# Nanobody contacts along the strands and helices of 4-vinyl reductase 4VR

On 4-vinyl reductase 4VR from Methanococcales, the nanobody (VHH) described here covered an exposed stretch of strand, an adjoining loop and parts of the flanking helices. This surface mixed acidic side chains with hydrophobic patches and accessible backbone. All structures and effects came from comparing computed models of the interface, not from measurement.

Target sequence: MAQIPLDILKNTNRPTLGDSINTVLFRIIRFADLEKYLGDGANAVLYASGKKFGESLDLKSVDDVIEFCKDNKIGIVEIVNENPLQVRVYECITCSGLPKMGKTLCHFEGGFIAGCLENIFGKKVQVKETHCAGLGHEYCQFDVKILG

Starting nanobody: QVQLQESGGGLVQAGGSLRLSCAASGGIFQLYGMAWFRQAPGKAREFAAGIRTSGSTTDYEDSVKGRFTISRDNAKNTMYLQMNSLKPEDTAVYYCAAGYASYLFRLPQGEPYNYWGKGTQVTVSS

Predicted structure:
């Protein structure tokens, strides 16, 4: 399960169209193929994939995570509480603006947060999404458990 | 929740140096942007220096730029303020402050800071 390095993914040749894409195209890819084939297993795969991606970035601080997410338009991230540790994401690329669907949606982002925070804290981290547009909330929020 | 304790204050002659420390306990230090504020006699408390969670992004009040250096050691849960070329106008109580990292508080000057130490006195004689 080799992760394609970020440096390689940044190699683009789009002189006319540029490197931006619509949120809708991202969401079509995010929701269409993976969940169709994996059913309930998609959540675990998305979390694991996000975790590997977060680990690969080797971000050194919480502010680096916040800046990376803002700069790449993934979402607006903040720490809202320490005990329990809670991370909130506004304007999440995956779920912001989607209707209530009775479930959480931001499994990749949860994994991403976990992978980033493991590097920063030097400890194992578990992340659970507790707030999401899919549950009817106006933001995503994640409970973070540091496992020693 | 985090608790902050300053140390290193004292009396020093103009032109001298002091190093302040702010020890943090009871929290996860890496979650916080940190700052030093100071309050001179009869004046409002003012921002002096700030440092983000990374330790590489800092900001300084103009009057201390080039003389003060803020730093942090995340392994020791401690922030520092190295104060060189001290002047009598640097005389103040120096307070350590901490706030959760967020998009809105990306630069320490942009408070709010939720947690404060009790302060340490710095006195610079002519």

Residues were numbered sequentially along each chain, without an antibody numbering scheme. Each candidate was made from the best design so far, called the template, and compared with it. All mutations were in the binder.

## CDR3 and CDR1 across the strand face

The first candidate combined Y32F/Y103F. In the template, Y32 of CDR1 lay against target E82 and hydrogen-bonded to it, while Y103 of CDR3 rested on target I66, K70 and I76. Predicted affinity fell sharply, and the nanobody could no longer be placed reliably on the target. Both mutations kept the ring and removed only its hydroxyl. Losing a hydrogen-bond donor to the E82 carboxylate was a plausible cause, although neither mutation was tested alone.

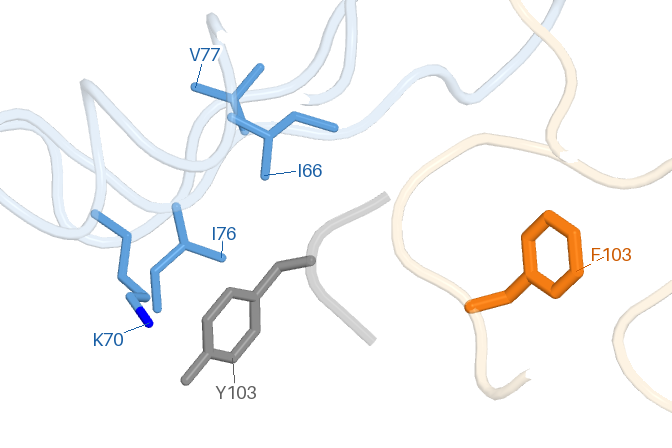
Y103F laid onto the template's pose beside target I66, K70, I76 and V77, with the old side chain in gray, the new one in orange and target residues in blue. Dashes in these pictures mark polar contacts in a single prediction; the text counts only contacts that most of the models share.

Q30F replaced a CDR1 glutamine that leaned on target F121. The mutation was predicted to weaken binding greatly. No dependable binding geometry emerged, so contacts could not explain the result. Pairing two aromatic rings can be favorable, but a broad, rigid ring may have fitted poorly where a flexible chain had been.

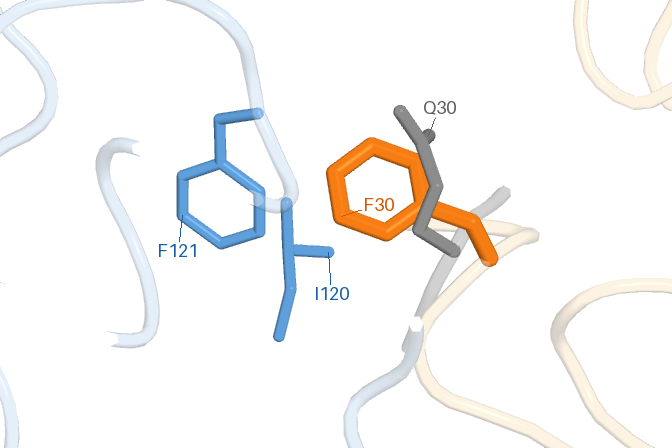
Q30F shown with target I120 and F121.

S102G removed the side chain of a CDR3 serine that sat against target E78. Predicted affinity rose, and this candidate became the template. The glycine only grazed target I66, V77 and E78, but nearby binder L104 now settled against E78. The small size and backbone freedom of glycine probably let the loop fit the strand more closely, outweighing the contact that serine had supplied.

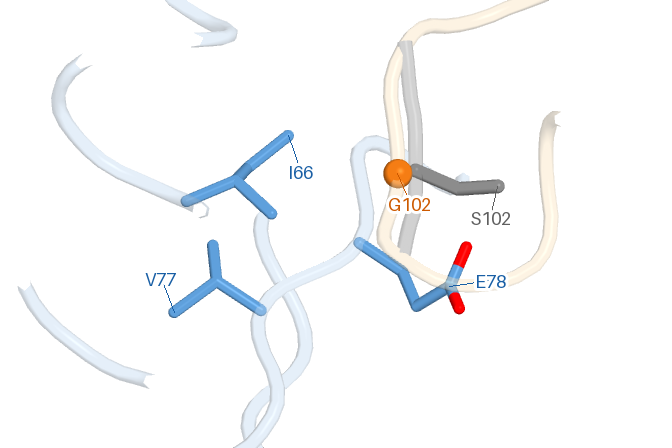
S102G shown with target I66, V77 and E78.

I28K/Y100W altered both loops. Binder I28 had touched target E82 and F121, with a hydrogen bond from its backbone to E82. Binder Y100 had stretched along target I79, V80, N81 and E82 and hydrogen-bonded to the E82 backbone. A large drop in predicted affinity followed, leaving the arrangement of the complex uncertain. Tryptophan, being larger and lacking the hydroxyl, may have failed to reproduce the fit of tyrosine, though the lysine could also have contributed.

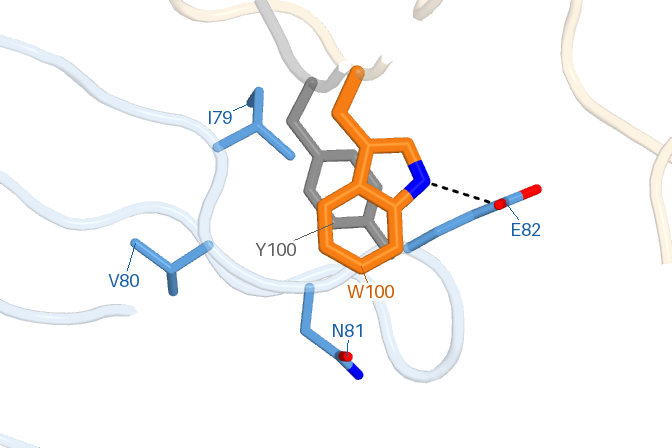
Y100W shown with target I79, V80, N81 and E82.

## The flanks of the binding loops

G27I added a branched side chain to a CDR1 position that only brushed target E82. Predicted affinity was essentially unchanged, and the template was kept. The isoleucine made no more contact than the glycine had. Elsewhere, the backbone of binder G102 gained a hydrogen bond to target D63. Against this, binder L31 and Y32 lost their packing with target I79 and E82, respectively, and binder A101 lost its backbone bond to I79. These shifts may have roughly cancelled.

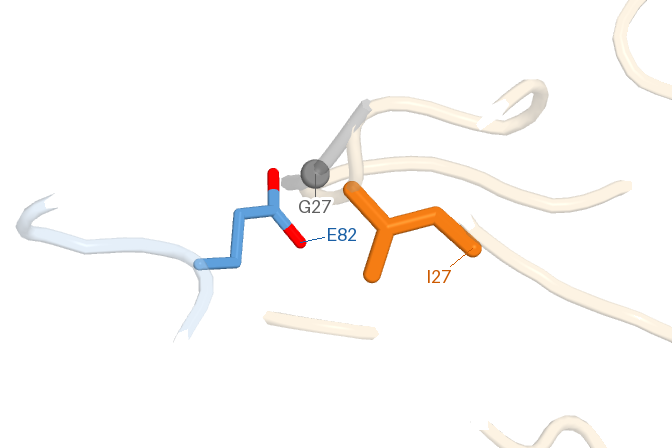
G27I shown with target E82.

In G33N/L104F, the CDR1 glycine had made no lasting contact, whereas the CDR3 leucine had lain against target E78 and bonded to it through the binder backbone. The pair was predicted to strengthen binding, and both mutations were carried forward. F104 kept the E78 interactions and also reached target I76 and Y90, while N33 remained out of steady contact. Binder T53 gave up its packing and a hydrogen bond with target D63. An aromatic ring spanning the hydrophobic surface of I76 and Y90 offered a likely explanation, but an indirect contribution from N33 could not be excluded.

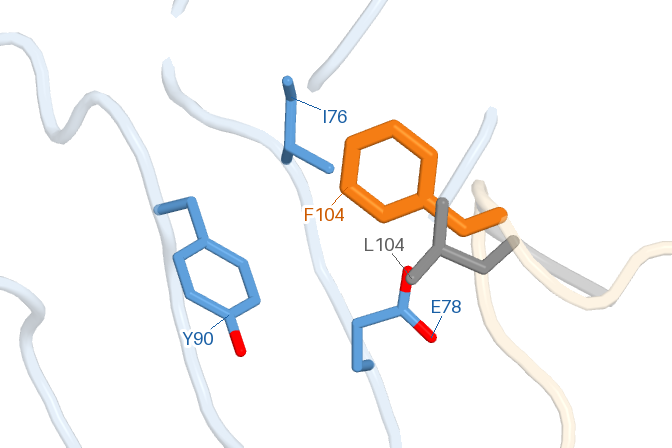
L104F shown with target I76, E78 and Y90.

T58I changed a CDR2 threonine that had no persistent contact with the target. It left predicted affinity about level and was not retained. The isoleucine likewise found no partner, so its added hydrophobic surface presumably had nothing on the target to cover.

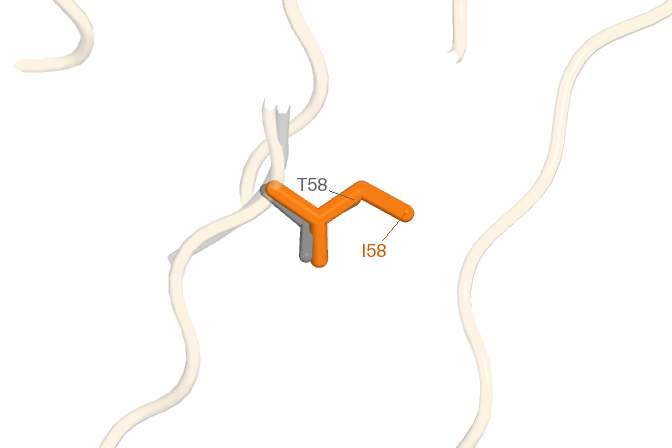
T58I, with no target residue near enough to be drawn.

## CDR1 beside target E82 and F121

I28R exchanged the isoleucine that contacted target E82 and F121 for a long, positively charged residue. No appreciable change in binding was predicted, and I28 stayed in the template. The arginine preserved the backbone hydrogen bond to E82 and lay against target F121 and I146, while binder Q30 picked up contact with F121. It formed no salt bridge with E82. Its aliphatic stem apparently stood in for isoleucine, which also suggested that positive charge here did not by itself explain the I28K/Y100W result.

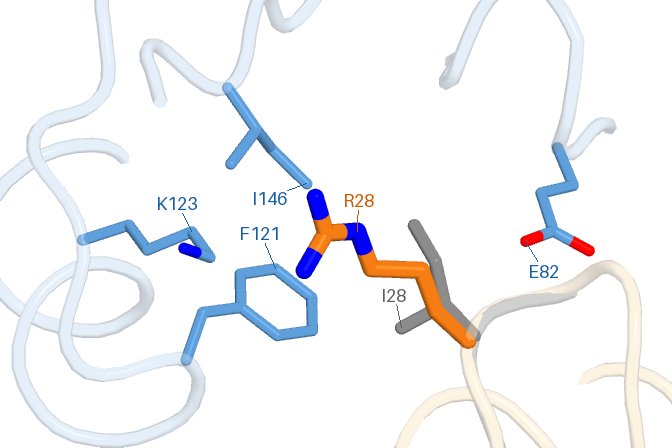
I28R shown with target E82, F121, K123 and I146.

I28S put a short polar residue in place of the same isoleucine, next to target E82 and F121. Predicted affinity fell steeply. Serine retained the backbone hydrogen bond but none of the packing. Binder L31 lost contact with target I79, Y32 no longer lay against E82, and Y100 lost its bond to the E82 backbone. A new hydrogen bond from binder S54 to target D63 did not compensate. Position 28 seemed to need enough nonpolar length to reach F121 and steady the surrounding contacts.

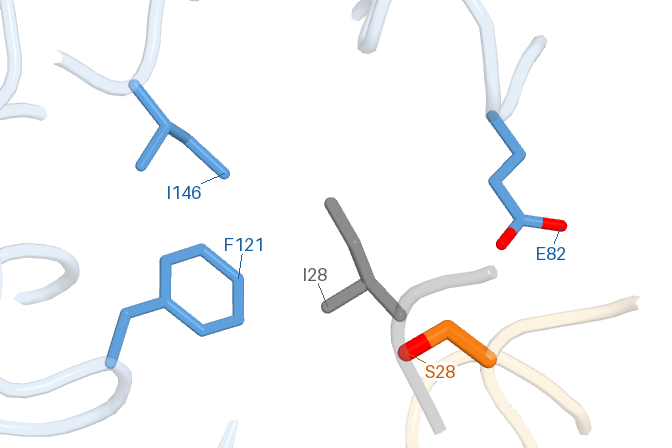
I28S shown with target E82, F121 and I146.

L31F enlarged a leucine nestled among target I79, E82, L85 and F121. This was predicted to weaken binding substantially. The ring actually reached further across the target, touching V62, I79, L85, L117, F121 and I146, and binder Q30 gained contact with F121. However, neither position 31 nor binder I28 still rested against target E82, and binder A101 lost contact with target V62. The ring may have wedged into the hydrophobic pocket at the expense of its neighbors, so that wider contact made for a poorer overall fit.

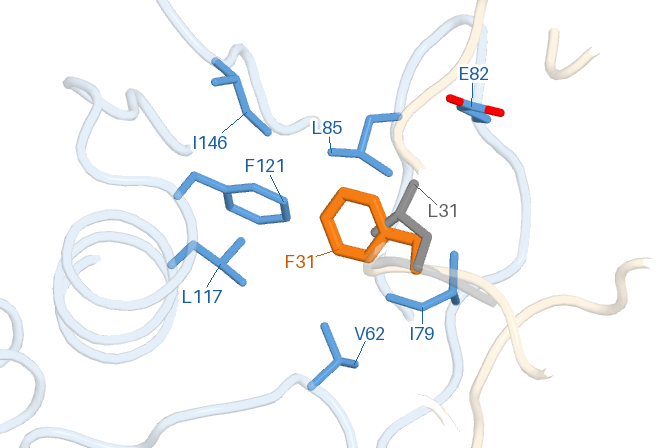
L31F shown with target V62, I79, E82, L85, L117, F121 and I146.

L31N/F105R changed that same pocket leucine together with a CDR3 phenylalanine that only skimmed target E78. The candidate fell far below the template in predicted affinity and yielded no trustworthy bound structure. Asparagine is close to leucine in size, but burying its amide among target I79, L85 and F121 would probably be costly. The effect of the arginine could not be separated from this.

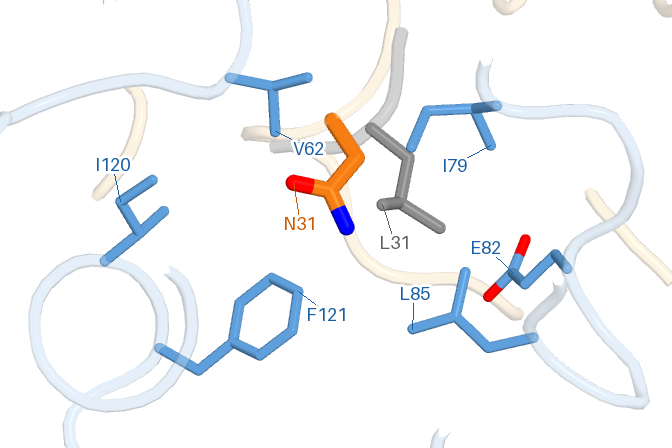
L31N laid onto the template's pose among target V62, I79, E82, L85, I120 and F121.

## CDR2 and CDR3 at the acidic helix and adjacent strand

S54H/G102R involved two lightly engaged residues, S54 near target S61, D63 and D64, and G102 near target I66, V77 and E78. Together the mutations were predicted to weaken binding severely. H54 met S61, and R102 lay against E78 without forming a salt bridge. Meanwhile, the backbone of binder Y103 lost its hydrogen bonds to target V77 and E78, and that of F104 lost its bond to E78. Bulk at position 102 probably lifted CDR3 from the strand, consistent with the earlier gain from glycine, although the histidine may have shared responsibility.

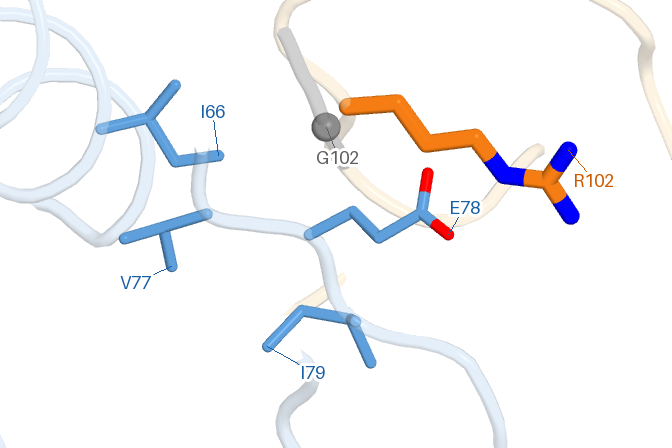
G102R shown with target I66, V77, E78 and I79.

T53P replaced a CDR2 threonine that hydrogen-bonded to the backbone of target D63. Predicted affinity dropped markedly. Proline touched D63 but could not donate that bond. Although binder S54 formed new hydrogen bonds to D63, binder A101 lost contact with target V62. The missing hydroxyl and the constrained backbone of proline may both have disturbed how CDR2 met the start of the helix.

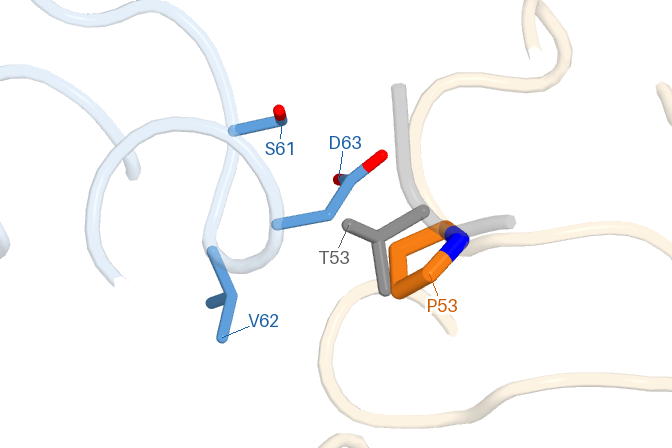
T53P shown with target S61, V62 and D63.

## The periphery of the interface

G110E introduced an acidic side chain at a CDR3 glycine with no stable target contact. The mutation was predicted to strengthen binding and was taken into the template. The glutamate made no stable contact either, and the only other change was that binder A101 no longer rested on target V62. The contacts therefore did not explain the gain. One possibility was that replacing a flexible glycine helped CDR3 hold its binding conformation.

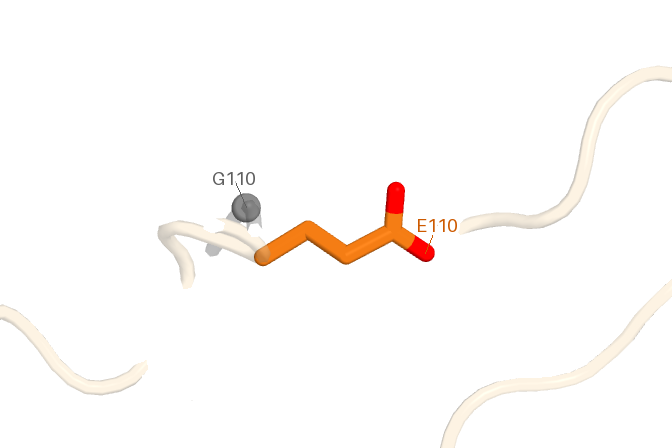
G110E, with no target residue close enough to appear.

Q30L altered the CDR1 glutamine, which in this template lay against target I120. Predicted affinity scarcely moved, so glutamine was retained. Leucine touched both I120 and F121 of the target, with no evident benefit. Set beside Q30F, this suggested that the position tolerated hydrophobic character and that the size or shape of the ring had been the difficulty.

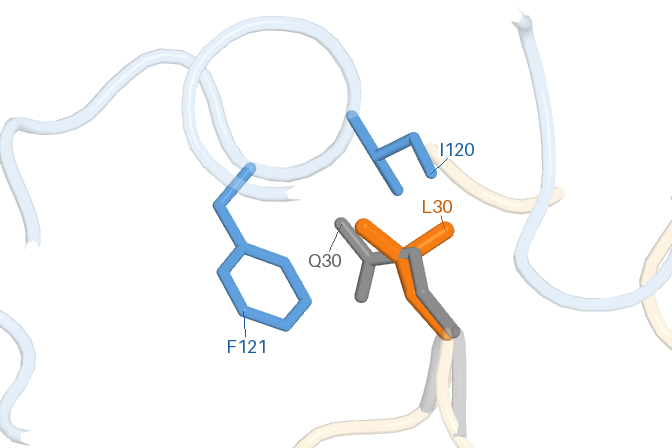
Q30L shown with target I120 and F121.

## The interface as a whole

The best design carried G33N/S102G/L104F/G110E. Its interface was modelled with confidence, and its predicted affinity was far higher than that of the starting nanobody.

Final sequence: QVQLQESGGGLVQAGGSLRLSCAASGGIFQLYNMAWFRQAPGKAREFAAGIRTSGSTTDYEDSVKGRFTISRDNAKNTMYLQMNSLKPEDTAVYYCAAGYAGYFFRLPQEEPYNYWGKGTQVTVSS

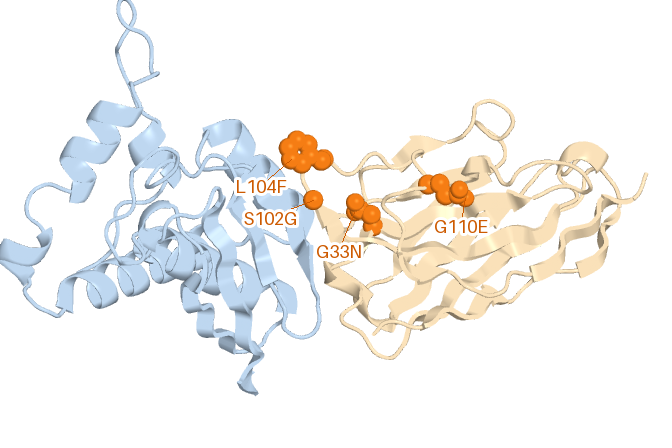
The final complex, with the target in pale blue, the binder in pale orange and side chains that differ from the start as orange spheres.

The predictions favored a CDR3 lying close along the target strand, with the backbone of binder A101, Y103 and F104 hydrogen-bonded to the stretch from target V77 to I79. Glycine suited position 102. Aromatic side chains spread to either side of it: Y100 along target I79 to E82, Y103 over I66, K70 and I76, and F104, introduced together with N33, over I76 and Y90. Outside the contact surface, glutamate was preferred to glycine at binder position 110.

In CDR1, the models favored leucine at 31 for the hydrophobic pocket, a side chain with substantial aliphatic surface at 28 to reach target F121, and retention of Y32 as a partner for target E82. In CDR2, R52 supplied a salt bridge to target D63 and T53 a hydrogen bond to its backbone. Added hydrophobicity from isoleucine at binder 27 or 58, or leucine at 30, brought no predicted gain. The predictions argued against phenylalanine at 30 or 31, serine at 28 and proline at 53. With less certainty, because the mutations came in pairs, they also disfavored bulk at 102, a polar residue at 31, tryptophan at 100 and removal of the hydroxyls at 32 and 103.